# Editing a minibinder against terminase

The target is terminase, possibly a single domain of it: MKEDLILSLDPGPEQTGWCEYEPGTHKLQDSGVWANEHAIVKVRVGRFSHLAIEMIASYGMPVGADVFETCLWIGRFIEAAPIKPAVELVFRKDVKMHLCGNTQAKDANIRQAILDQFARTGGGATPQVGTKKQPGPLYGVSTHAWAALGVALTSRAGRAGNKVAA

The starting design is a 90-residue minibinder: MSREELRNKLLEALEEYLNSLDPSDPRYQVLKKLLEALRATTDEEKIMFFALKVKAFALKYSNSEAGKKLASVIDSFFREKIKLLKKEKK

Predicted complex (target, then binder):
Amino acid sequence: MKEDLILSLDPGPEQTGWCEYEPGTHKLQDSGVWANEHAIVKVRVGRFSHLAIEMIASYGMPVGADVFETCLWIGRFIEAAPIKPAVELVFRKDVKMHLCGNTQAKDANIRQAILDQFARTGGGATPQVGTKKQPGPLYGVSTHAWAALGVALTSRAGRAGNKVAA
Amino acid sequence: MSREELRNKLLEALEEYLNSLDPSDPRYQVLKKLLEALRATTDEEKIMFFALKVKAFALKYSNSEAGKKLASVIDSFFREKIKLLKKEKK
């Protein structure tokens, strides 16, 4: 029996930020930024019940080759997933609206909204992240994994299981 | 291949897939709306989004020949777009 575990992706043309989030316990299990060739292996053989993928946007810029390369990879992730009914595309604006109540939210606002959802059990200036000596629940989250965690929290599975307790 | 030709091939493949479904299939109305949205726009970002949604939807149910063909056409559409955009930069 697999736990309810969300694999969430923030894809780019060469690399993908990812996070494994368990909504029932509100725990970040792991996160990283991998080359797409390695991220697709995680999708194909990973142990998750829900796959949430951020839909790429150009943010008003002309749609260039890198954007279509990202689209090709998103399609490959969908095709590789063993649990196709539980694959969800999540738009960046929906992440902003869910976490911050504002489609114009900046990355810093999203990070703060995520921090506000996690316990302040670690050391240092940002207790939700903590320090090596006294880690918080988000210890080790990389810059790109924040976006992927936002996707997980915004997904249908993340919303259904998420408890808003700091 | 031109941008217009690529778009037309995408629309043709989606229409062919839609026609392979029973109108009472829950997927029919969703895919019909996606086809209408793709026909109504020349915005590349919207076309990109709708194409991926179509692929995700087709793969959810796809062991059919039409569904596999649609997924392949969407992949070809993205690959040909990449080629065109790289050529235009030169």

The binder's third and fourth helices lie across a largely nonpolar target surface. A helical stretch of the target presents Phe68, Cys71, Leu72, Gly75 and Ile78, with the charged Glu69, Arg76 and Glu79 alongside. Target residues Met55 to Val63, Leu89 and Phe91 border it. All structures here are computed, and every gain, loss or tie in binding is a prediction rather than a measurement.

## K81M

Binder Lys81, in helix 4, rests against target Phe68. The variant comes out ahead in the prediction and is carried forward. Methionine keeps the contact, and binder Glu44 and Phe77 also reach the ring. An uncharged, flexible side chain probably suits this aromatic neighbor better.

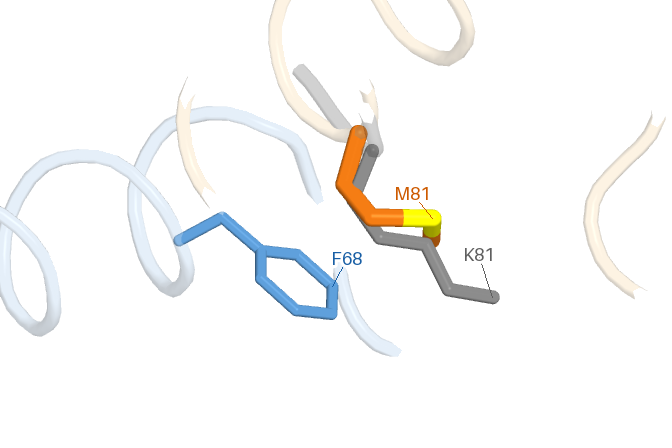
K81M beside target Phe68, with the old side chain gray, the new one orange and target residues blue. Throughout, dashed lines are the polar contacts of just the one model drawn; the text counts only contacts that most of the models share.

## L85G

Binder Leu85, further along helix 4, covers target Gly64, Ala65 and Phe68. Predicted binding is essentially unchanged, so leucine stays. Glycine only grazes target Ala65, but binder Met48 and Leu59 pick up contacts, which may offset the loss.

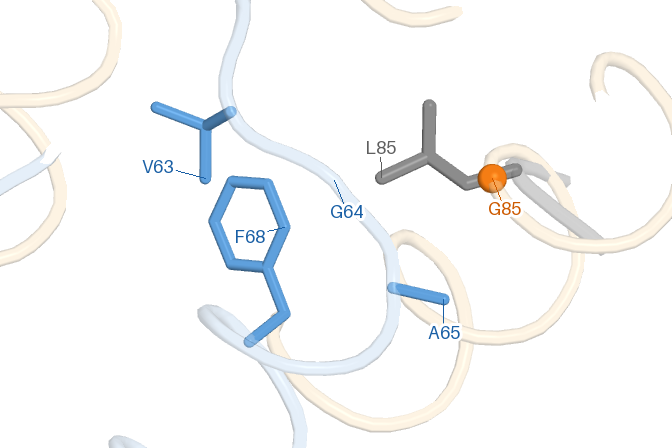
L85G near target Val63, Gly64, Ala65 and Phe68.

## R39K

Binder Arg39, in helix 2, has no lasting contact with the target. The variant ranks about level and is not kept. Lysine preserves the charge and likewise sits outside the interface.

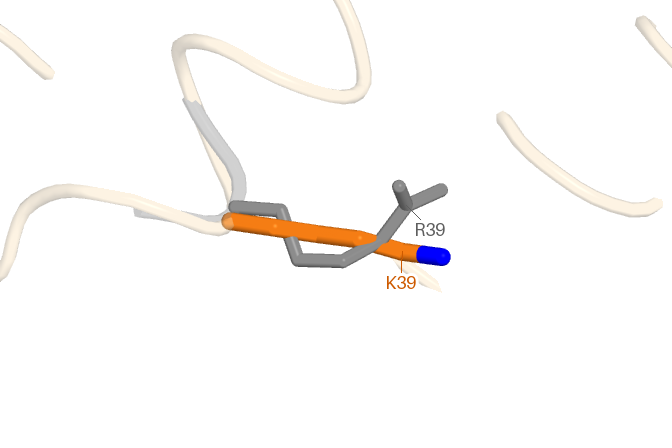
R39K, with no target residue close enough to draw.

## K53F

Binder Lys53, in helix 3, just brushes target Leu89. The calculation disfavors the edit, and it is dropped. Phenylalanine lies against target Leu89 and Phe91, but binder Glu44, Phe49 and Asp75 each lose a contact. The bulky ring may unsettle the fit elsewhere.

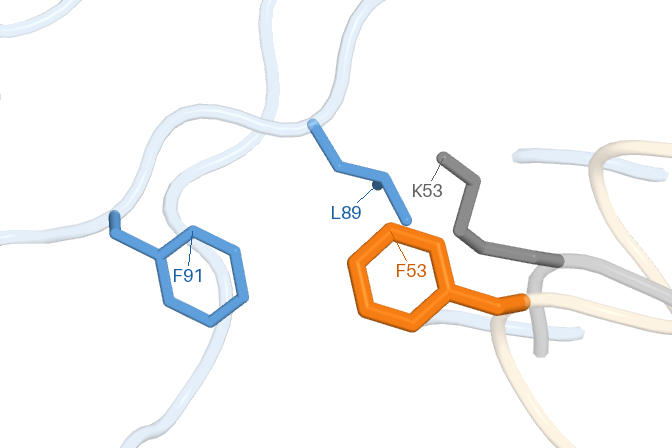
K53F beside target Leu89 and Phe91.

## E45R

Binder Glu45, in helix 3, touches target Ala57 and hydrogen-bonds to the backbone of Ser58 and Tyr59. Predicted binding is much weaker, and glutamate stays. Arginine bonds to the backbone of target Tyr59 and Met61 and leans on Val63, while several other contacts lapse. Its length or positive charge may suit this loop poorly.

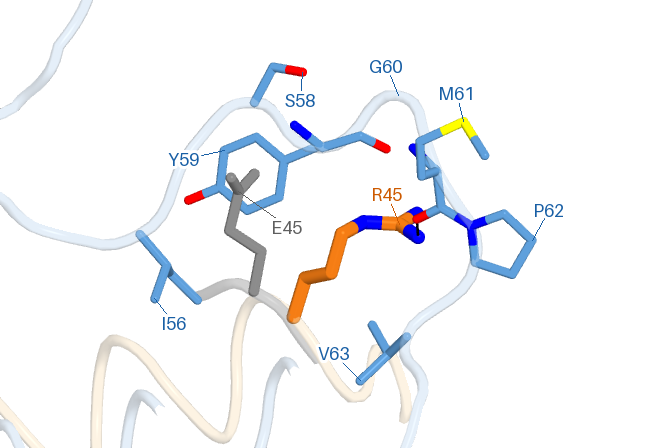
E45R along the target loop from Ile56 to Val63.

## E44V+E45G+F78R+K86L

Binder Glu44 touches target Val63 and Phe68, and binder Glu45 holds the neighboring loop. Binder Phe78 meets target Phe68, Cys71 and Leu72, while binder Lys86 pairs with target Glu69. The variant ranks far worse and is discarded. It has no reliable modelled placement. Putting arginine into a nonpolar patch is a plausible cause, but no edit is isolated.

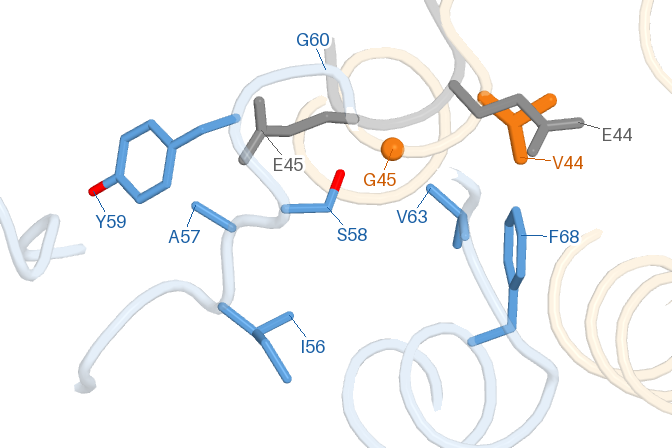
E45G and E44V laid onto the earlier design's pose, near target Ile56 to Gly60, Val63 and Phe68.

## D75L

Binder Asp75, in helix 4, contacts target Leu72 and lies near the like charge of target Glu79. The variant falls far behind in the prediction and is set aside. Leucine hardly reaches either residue, and binder Lys55 loses a hydrogen bond to the backbone of target Gly75. Any relief of repulsion seems outweighed, perhaps because this charged rim prefers a polar partner.

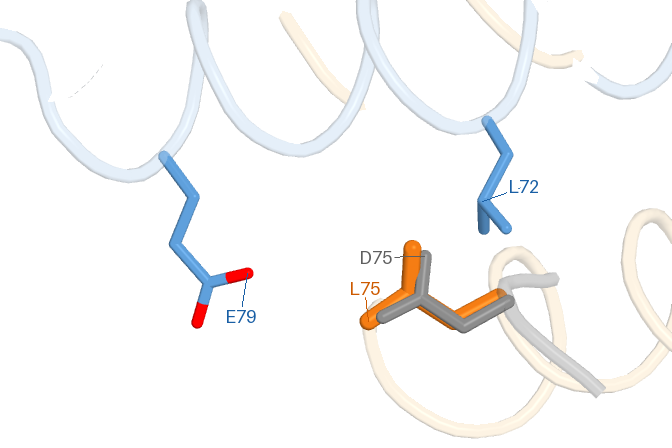
D75L near target Leu72 and Glu79.

## K55L

Binder Lys55, in helix 3, hydrogen-bonds to the backbone of target Gly75 and forms a salt bridge with target Glu79. The edit is favored by the calculation and joins K81M in the best design so far. Leucine settles against target Gly75 and Ile78, and binder Asp75 now pairs with target Arg76, clear of Glu79. Glycine leaves room on a helix surface, and filling it with a nonpolar group plausibly outweighs the lost polar bonds.

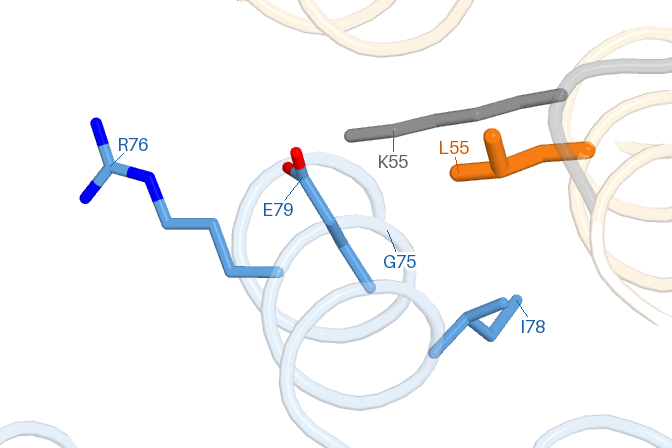
K55L among target Gly75, Arg76, Ile78 and Glu79.

## E44D

Binder Glu44, in helix 3, now touches only target Phe68. The prediction is close to a tie, and glutamate is retained. Aspartate contacts target Val63 and Phe68, suggesting that a shorter acid serves equally well.

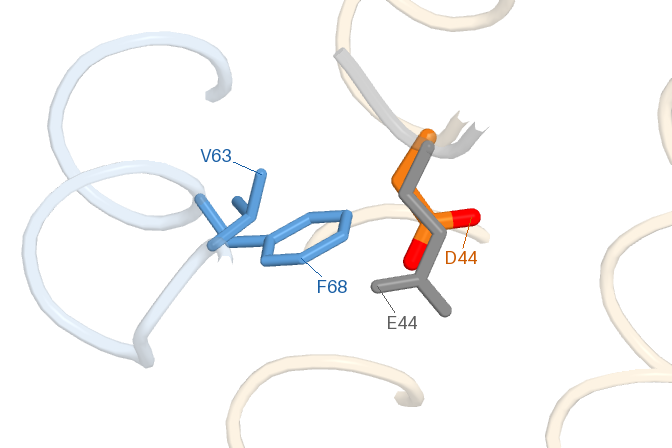
E44D beside target Val63 and Phe68.

## V30I+E45V+F49I

Binder Val30, in helix 2, is away from the interface. Binder Glu45 hydrogen-bonds to target Ser58 and Tyr59, and binder Phe49 lies on target Met55 and Phe91. The variant ranks better, and all three edits are adopted. Binder Ile30 remains out of contact, Val45 fits against target Ile56, Ala57 and Ser58, and Ile49 adds target Ile56 to the old contacts. Binder Lys60 also gains backbone hydrogen bonds to target Pro82 and Ile83. Compact branched side chains may fit the loop well, though the credit cannot be divided.

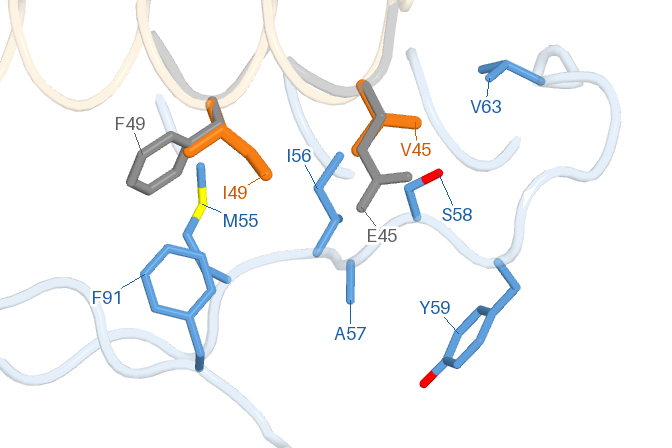
E45V and F49I near target Met55 to Tyr59, Val63 and Phe91.

## F78Y

Binder Phe78, in helix 4, sits on target Phe68, Cys71 and Leu72. Predicted binding weakens sharply, so phenylalanine remains. Tyrosine touches the same residues, and the contacts alone do not explain the drop. Its hydroxyl may be buried without a hydrogen-bond partner.

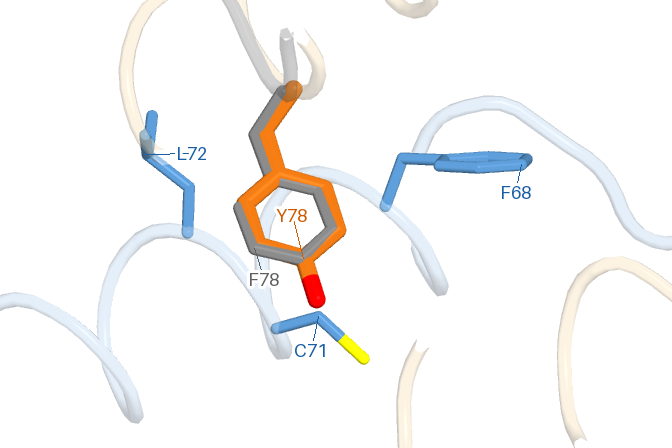
F78Y against target Phe68, Cys71 and Leu72.

## K53Q+N63E+L85Q

Binder Lys53 now touches target Phe91, the binder's loop residue Asn63 has no steady partner, and binder Leu85 covers target Gly64, Ala65 and Phe68. The calculation strongly disfavors the set, and none of it is kept. Binder Gln53 skims target Leu89 and Phe91, and Glu63 stays out of contact. Binder Gln85 retains leucine's contacts and hydrogen-bonds to the backbone of target Val63. A few contacts shift elsewhere, but nothing singles out a cause.

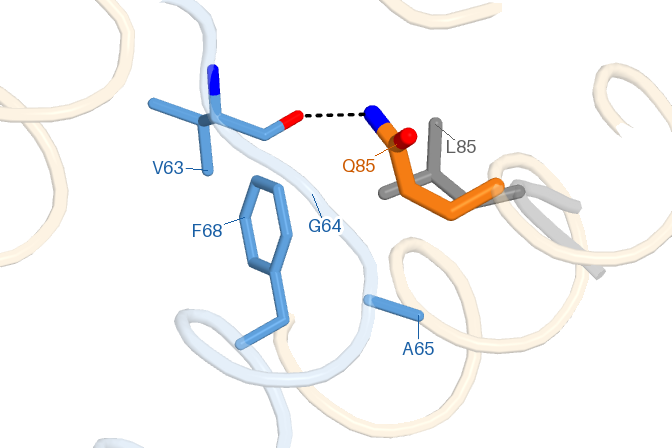
L85Q near target Val63, Gly64, Ala65 and Phe68.

## E44N

Binder Glu44 rests on target Phe68. The variant ranks much worse and is abandoned. Asparagine scarcely meets the ring. Because the similarly sized aspartate is tolerated, the negative charge probably matters, although no salt bridge accounts for it.

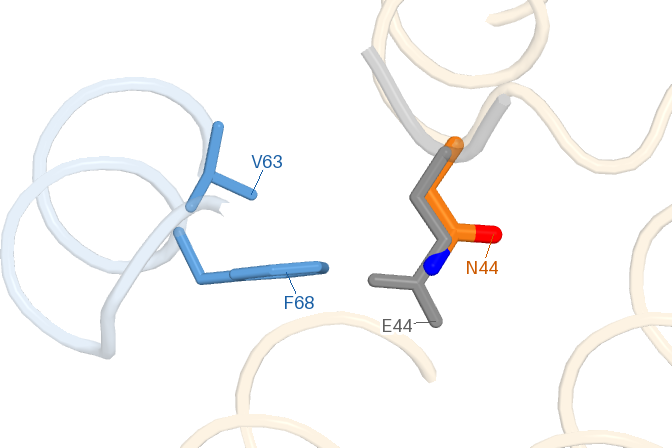
E44N near target Val63 and Phe68.

## R3Y+M48I+A71N+F77K

Binder Arg3, in helix 1, hydrogen-bonds to the backbone of target Val63, and binder Met48 touches target Phe68 and Cys71. Binder Ala71 grazes target Glu79, and binder Phe77 contacts target Phe68. The variant comes out far behind in the prediction and goes no further. Its position on the target is too uncertain to assign contacts. Disturbing two neighbors of target Phe68 may contribute, but any of the four edits could be responsible.

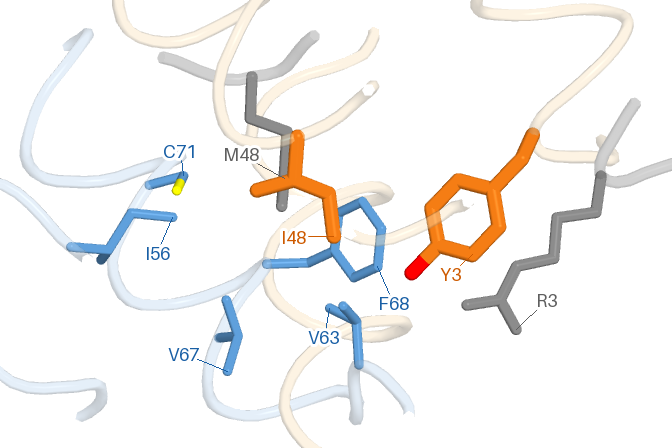
M48I and R3Y laid onto the earlier design's pose, near target Ile56, Val63, Val67, Phe68 and Cys71.

## M48A+K53Q+L85H+K90Q

Binder Met48 contacts target Phe68 and Cys71, and binder Lys53 touches target Phe91. Binder Leu85 covers target Gly64, Ala65 and Phe68, while the binder's terminal Lys90 is free. Predicted binding is stronger, and all four edits are kept. Binder Ala48 and Gln53 make only glancing contacts and Gln90 makes no steady one, whereas His85 extends leucine's coverage to target Val63. A smaller residue at binder position 48 may let that end sit closer, but the contributions are not separable. K53Q appears in both a losing and a winning set, so its own effect is unresolved.

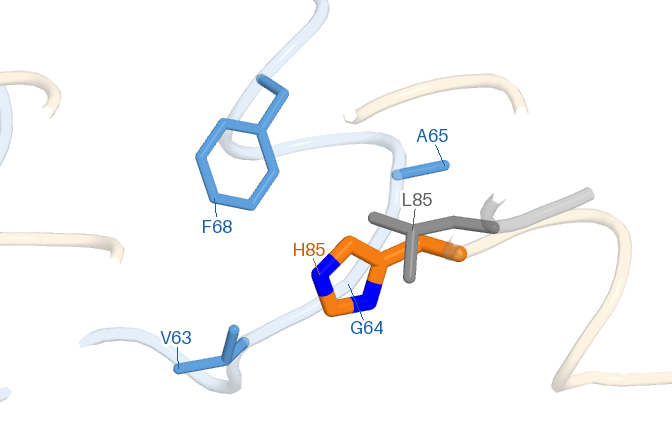
L85H against target Val63, Gly64, Ala65 and Phe68.

## The final design

The best design overall carries V30I+E45V+M48A+F49I+K53Q+K55L+K81M+L85H+K90Q. It ranks far better than the start, with a confidently predicted interface.

Its sequence is: MSREELRNKLLEALEEYLNSLDPSDPRYQILKKLLEALRATTDEVKIAIFALQVLAFALKYSNSEAGKKLASVIDSFFREMIKLHKKEKQ

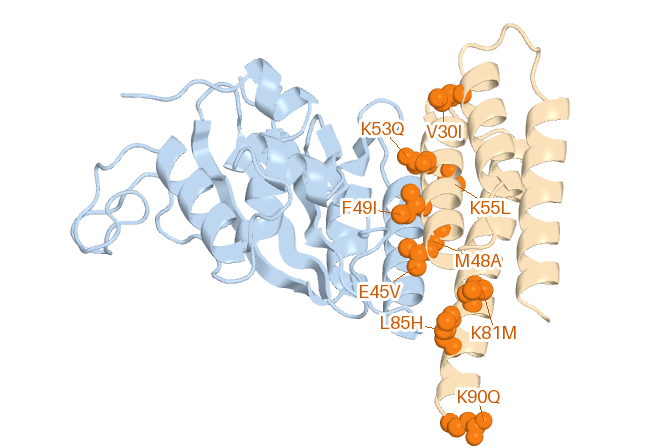
The final complex, with the target pale blue, the binder pale orange and side chains that differ from the start as orange spheres.

## What this target wants

The predictions favor nonpolar coverage of the target's helical face. Binder Phe78 sits on target Cys71 and Leu72, Met81 on target Phe68, and Leu55 on target Gly75 and Ile78. Binder Leu52 and Ile82, never varied, complete this core. Val45 and Ile49 of the binder, beside the target's Met55 to Ser58 loop, and His85, over target Val63 to Phe68, are supported only in combination with other edits.

At the rim, the predictions favor keeping binder acids: glutamate or aspartate at 44, and aspartate at 75, which faces target Arg76. They argue against tyrosine at binder position 78, arginine at 45, phenylalanine at 53, asparagine at 44 and leucine at 75. Nonpolar side chains appear to help where they fit a matching surface, while added bulk or a new contact alone does not ensure stronger predicted binding.